# Reviewing a minibinder against a Streptomycetaceae STAS/SEC14 domain

A tryptophan set among hydrophobic helical residues marked the site on this target, a STAS/SEC14 domain-containing protein from Streptomycetaceae. All structures and outcomes here were computed, and none was confirmed by experiment.

Target sequence: MDARESRETHETEVHEIDVAGLPTPEAQGLILRELRTLTERAAPFVAVLVMPAPEERPTGAPATDRIRALKELRPGLTAHCRGLAFVAPAGIPEERAKAIHSSDALWGCPTTATQDADAAHAWARSR

Starting 69-residue minibinder: MKRKLSKAERRARLREARRLIERDRRENAGEPGDDNFFALWFENVVEDVDPDDEDDAIVVEAAIRFFAP

Modelled complex:
Amino acid sequence: MDARESRETHETEVHEIDVAGLPTPEAQGLILRELRTLTERAAPFVAVLVMPAPEERPTGAPATDRIRALKELRPGLTAHCRGLAFVAPAGIPEERAKAIHSSDALWGCPTTATQDADAAHAWARSR
Amino acid sequence: MKRKLSKAERRARLREARRLIERDRRENAGEPGDDNFFALWFENVVEDVDPDDEDDAIVVEAAIRFFAP
């Protein structure tokens, strides 16, 4: 199957950030760094974020400076990010998914969460 | 109209968020967590919250929504 020839007209780029193979703290850091890079291009984008597969709940001290990084990132997301789609292949309890789906204020841009990568990409293309 | 929380009330909401985070850690200890990324994300952003900062208060309320649906 060759997708190179399909529908290459874009006004807004869709970027996939795949952190499925990373430990969660590293995944969080990479996502923040990649989103900052995208905002610095000053062009509209949508990101599809492929979340880490679940493992046992990690132990250790919480990461520091996550809230500062979020607050520094948020203006650029508001200005340029048309959406963040979180792909969680293992699933999220429906009640928690609603809270993530309504995270627009937290990130400063529209968000959605789904188990279905195809749905996430369709959502992203419609942004 | 918008509710105005006192300083004490904002600190109480932060304590509630932290209590819910700790409960979630206990209940999911030793289990693969299908939402571990998000639970740890909220734990991490709540860690350095200033309850008097309105932007930080938004994070506290989002964490409470996530852990106590």

That tryptophan, target W107, met W41 on the binder's second helix, while binder F37 and F38 lay against neighbouring nonpolar surfaces. The preceding binder loop ran past target E55, and acidic binder residues paired with target R57, K71 and R96. Each candidate carried replacements in the binder and was compared with the incumbent, the best design up to that point.

## 1. D34S + D35I + E43N + N44F

D34S + D35I + E43N + N44F produced a large predicted loss. In the incumbent, loop residue D35 formed a salt bridge with target R96, and N44 in helix 2 hydrogen-bonded to target Q28 and A63. Nonpolar side chains could supply neither interaction, although the candidate had no reliable pose to confirm this explanation.

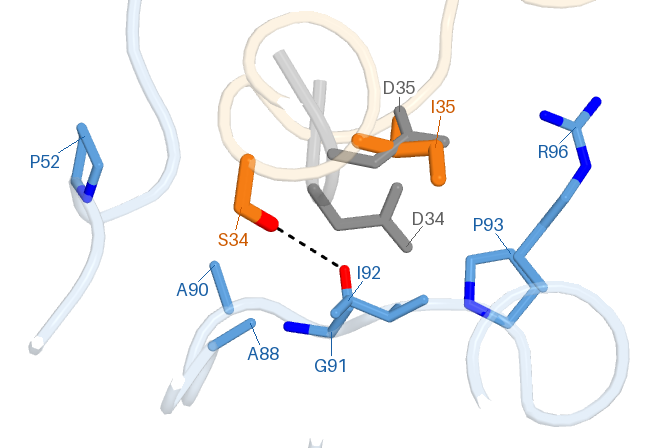
D35I and D34S near target A90, G91 and R96, with old side chains gray, new ones orange and target residues blue. Here and below, any dashes link polar atoms that lie close in one sampled model; the text counts only contacts that most of the models share.

## 2. G30R + F37H + D56E + R65T

G30R + F37H + D56E + R65T was predicted to weaken binding sharply. Binder F37 had nestled among target A27, I31, M51 and P52, a surface probably ill suited to polar histidine. The complex could not be modelled confidently, and the other replacements may have contributed.

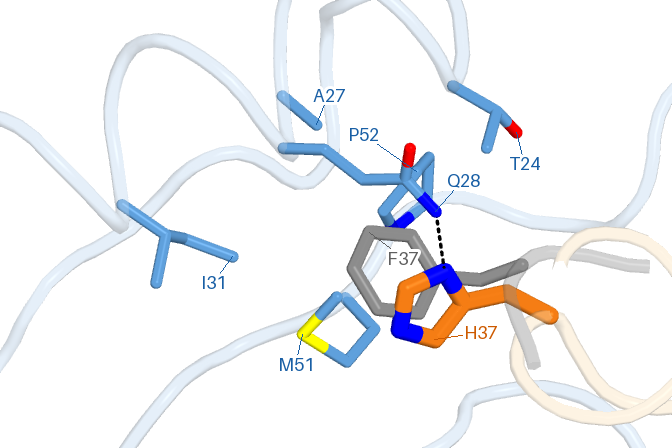
F37H among target T24, A27, Q28, I31, M51 and P52.

## 3. P32V + G33W

P32V + G33W was predicted to be severely damaging. Binder G33 had made a backbone hydrogen bond with target E55, and no dependable placement emerged after the change. Losing proline's constraint or adding a bulky indole may have distorted the loop.

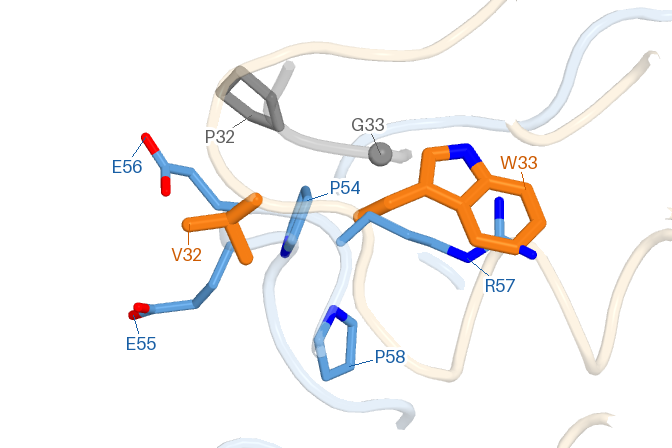
G33W and P32V laid onto the incumbent's pose, beside target P54, E55 and E56.

## 4. G33S + D48G

G33S + D48G brought a predicted gain and became the incumbent. Binder S33 kept the backbone bond to target E55, while position 48, at the end of helix 2, still only grazed the target. Elsewhere, binder P32 settled against target E55, binder L40 reached target P25, and the binder's F37 backbone bonded to target Q28. This suggested better seating, attributable to neither replacement alone.

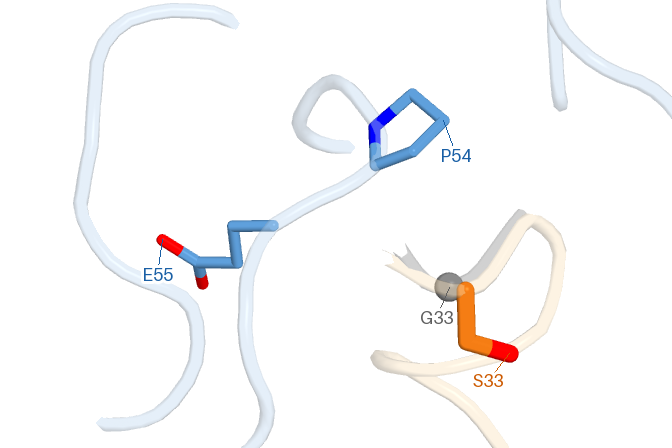
G33S beside target P54 and E55.

## 5. D24H + N36H + F42E + F67W

With D24H + N36H + F42E + F67W, the binder was predicted to bind far more weakly, and its position became uncertain. D24 in helix 1 had paired with target R57 and R96, which histidine would do poorly. Binder F42 and F67 had scarcely met the target, so any harm there may have come through the binder's own fold.

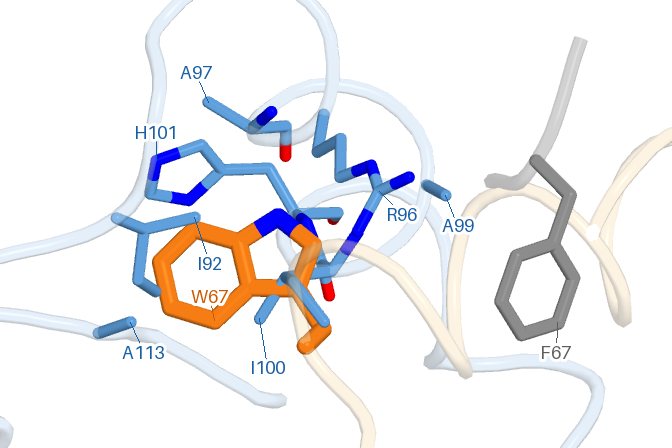
F67W laid onto the incumbent's pose, near target R96, A99 and I100.

## 6. N36F + L40P + E47A + I58E

A large predicted loss followed N36F + L40P + E47A + I58E. Binder position 40 lost target T24 and P25, position 58 lost target L106, and binder S33 gave up its backbone bond. Proline, lacking an amide hydrogen, plausibly disturbed helix 2.

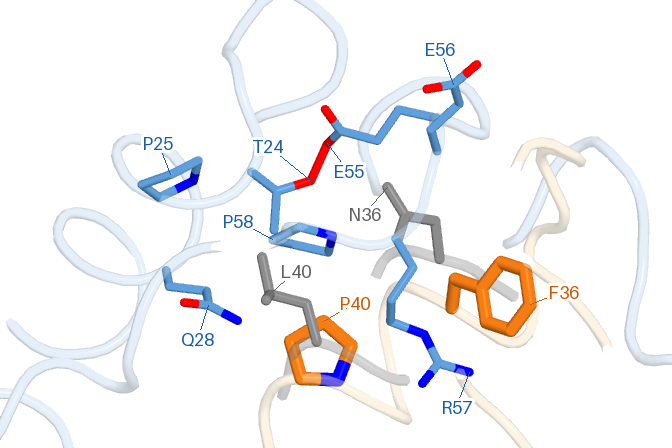
N36F and L40P near target T24, P25, R57 and P58.

## 7. D34A + W41F

D34A + W41F was predicted to be tolerated, with essentially no change, and the incumbent stayed. Binder A34 still touched target A90. The smaller F41 ring kept target Q28 and W107 but no longer reached L32, R66 or L70. The contacts did not clearly explain the even result, though binder D35 gained packing against target I92.

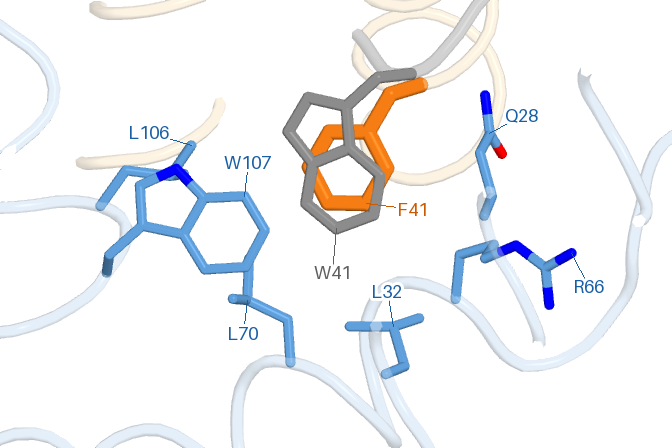
W41F among target Q28, L32, R66, L70 and W107.

## 8. K7R + D34M + N36D + W41F

K7R + D34M + N36D + W41F was predicted to weaken binding greatly, leaving no trustworthy pose. Binder K7 had made no lasting contact, whereas N36 had rested against target R57. Since F41 had been tolerated once, suspicion fell on the added charge at 36, the bulk at 34, or the combination.

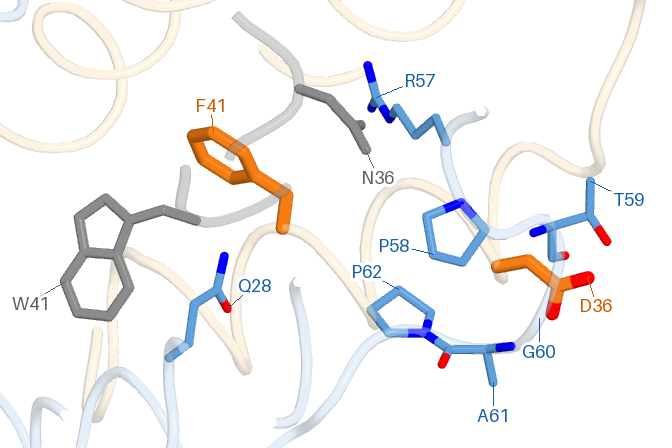
W41F and N36D laid onto the incumbent's pose, near target Q28, R57 and P58.

## 9. S33G + D35Y + L40S + G48V

S33G + D35Y + L40S + G48V was predicted to be highly damaging. Binder Y35 lay against target I92 and P93 but forfeited the R96 salt bridge, and the loop's backbone bond to target E55 disappeared. A hydrogen bond from binder S40 to target Q28 and new packing by binder V48 apparently could not compensate.

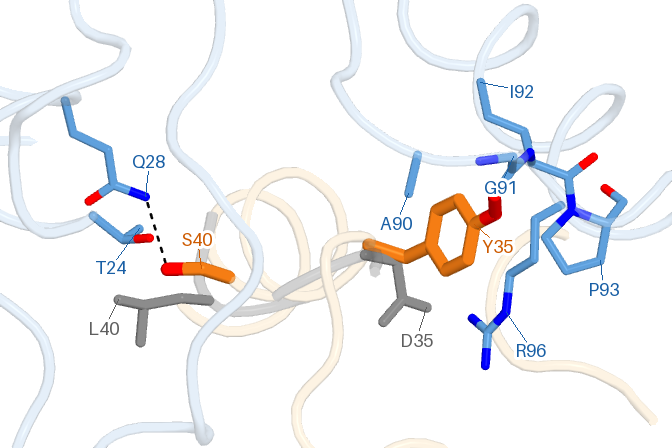
D35Y and L40S with target Q28, I92, P93 and R96.

## 10. F42I + V49L + D56Y + V59I

F42I + V49L + D56Y + V59I gave a steep predicted loss. Binder V49, D56 and V59 had clustered around target I67, with D56 also pairing with target K71. Larger side chains may have crowded this patch while removing a charge pair, but no convincing complex was available to check.

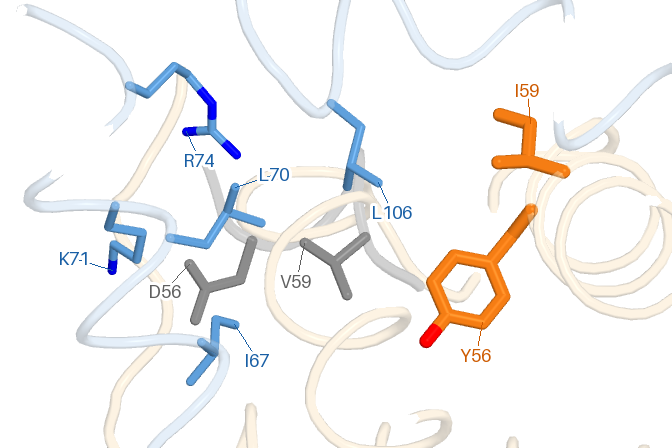
V59I and D56Y laid onto the incumbent's pose, near target I67, K71 and L106.

## 11. E31V + F38N + V45L + D56L

The candidate with E31V + F38N + V45L + D56L was predicted to bind much more weakly. Its pose shifted, and binder N38 exchanged packing on target I92 and I100 for hydrogen bonds to S103 and W107. Binder L56 could not keep the salt bridge to target K71. The new polar contacts seemed a poor substitute for a buried aromatic ring.

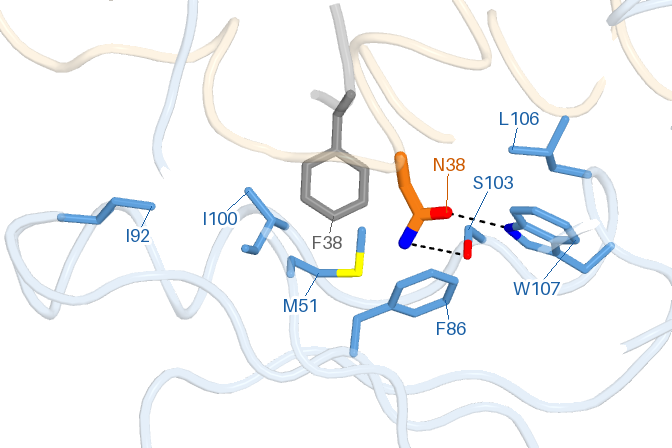
F38N among target F86, I92, I100, S103 and W107.

## 12. D24E + P32N + D34A + L40Q

D24E + P32N + D34A + L40Q was predicted to strengthen binding, and all four replacements passed into the new incumbent. Binder E24 retained the salt bridges to target R57 and R96. Binder N32 added hydrogen bonds to the target backbone at E55 and E56, which proline could not donate. Binder A34 moved onto target G91 and I92, while Q40 kept target T24 and P58.

Binder E31, S33 and D35 also gained polar contacts with target R57. This richer network between the loops was a likely source of the gain, though no replacement was tested alone.

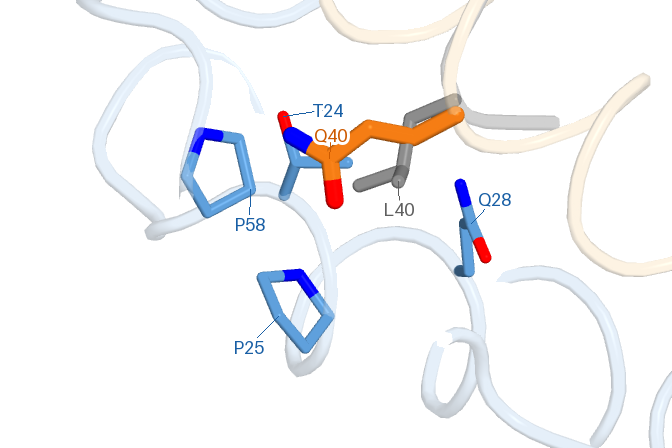
L40Q near target T24, P25, Q28 and P58.

## 13. W41F + D55E

W41F + D55E led to a predicted loss. Binder F41 again fell short of target L32, R66 and L70, and binder S33 lost its backbone bond. E55 in binder helix 3 merely brushed target K71 and R74. The smaller ring seemed the likelier cause, and D34A might have masked such a cost in candidate 7.

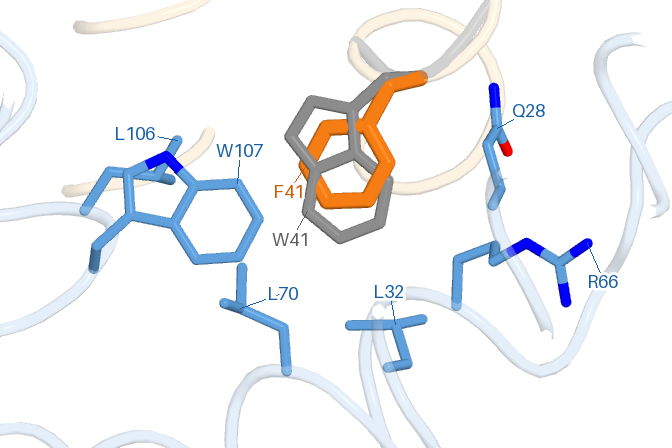
W41F beside target L32, R66, L70 and W107.

## 14. E31N + S33Y + D35E + V45A

E31N + S33Y + D35E + V45A was predicted to weaken binding drastically. The replaced loop residues all disengaged, giving up bonds to target E55, R57 and R96, and binder A45 hardly reached target R66 and I67. Keeping the charge at 35 was not enough, perhaps because tyrosine at 33, like tryptophan earlier, was too bulky.

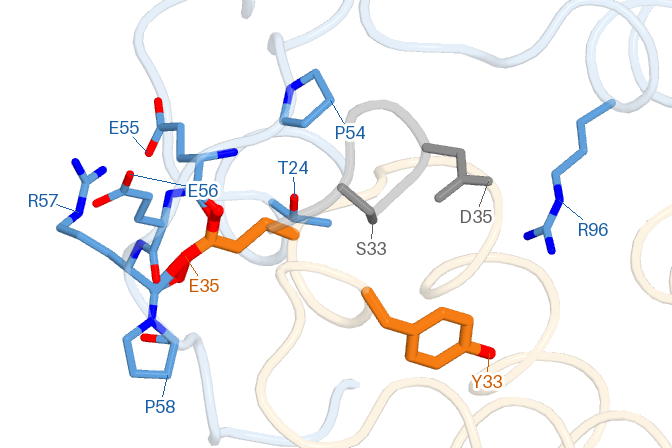
D35E and S33Y near target E55, R57 and R96, with the old binder laid onto the new pose.

## 15. E31N + D35Y + F38V + D56L

For E31N + D35Y + F38V + D56L, the predicted loss was large. In a shifted pose, binder V38 retained target F86 but lost M51, I92 and I100. Binder Y35 and L56 still touched target R96 and K71, respectively, without salt bridges. Both an underfilled pocket and lost charge pairing probably mattered.

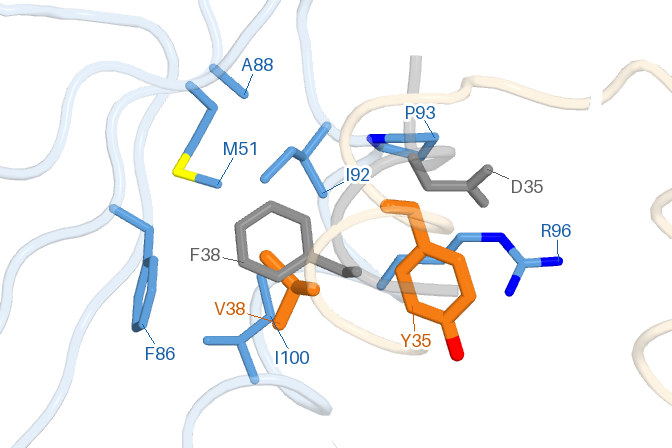
F38V and D35Y with target M51, F86, I92, R96 and I100.

## 16. A34M + N36D + Q40S + W41F

A34M + N36D + Q40S + W41F was predicted to be very damaging. Binder M34 reached target M51, F86, I92 and I100, the pocket used by binder F38, possibly pulling the loop out of register. Binder D36 lost the hydrogen bonds to target T24 and E55, and that glutamate may have repelled it. Candidate 8 had shared M34, D36 and F41 and fared similarly.

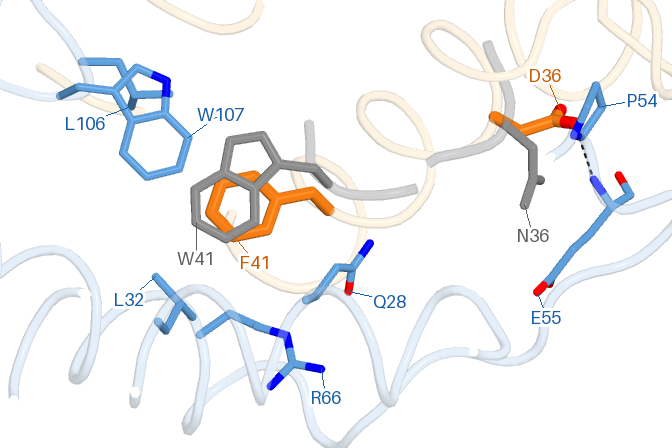
W41F and N36D with target Q28, E55, R66 and W107.

## What the predictions favored

Candidate 12 was the best design overall, a large predicted gain over the start. It carried D24E + P32N + G33S + D34A + L40Q + D48G, and its interface was modelled with confidence.

Final sequence: MKRKLSKAERRARLREARRLIERERRENAGENSADNFFAQWFENVVEGVDPDDEDDAIVVEAAIRFFAP

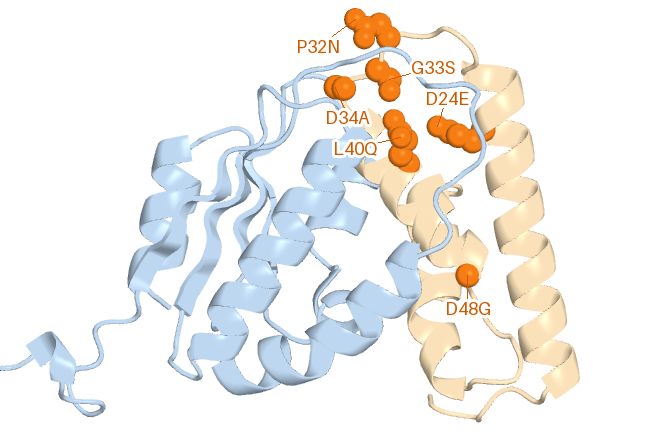
The final complex, with the target pale blue, the binder pale orange and side chains differing from the start as orange spheres.

Because replacements always came in groups, preferences at single positions remained inferences. The predictions favored an aromatic core on binder helix 2: F37 against target I31 and M51, F38 against target F86, I92 and I100, and W41 spanning target L32, L70 and W107. Phenylalanine at 41 was tolerated in only one setting. Nearby, binder N44 supplied an amide for target Q28, and compact valines at 45, 49 and 59 covered target I67.

Around that core, the predictions favored acidic binder residues at 24 and 35 for target R57 and R96, and at 56 for target K71. The binder loop did best with small or hydrogen-bonding side chains, with N32, S33 and N36 following target E55 to R57 and A34 facing target I92. Leucine or glutamine suited binder position 40.

The binder changes to avoid were those that accompanied large predicted losses: aromatics at 33, methionine at 34 with aspartate at 36, smaller or polar residues at 37 and 38, proline or serine at 40, and removal of the acids facing the target's basic rim.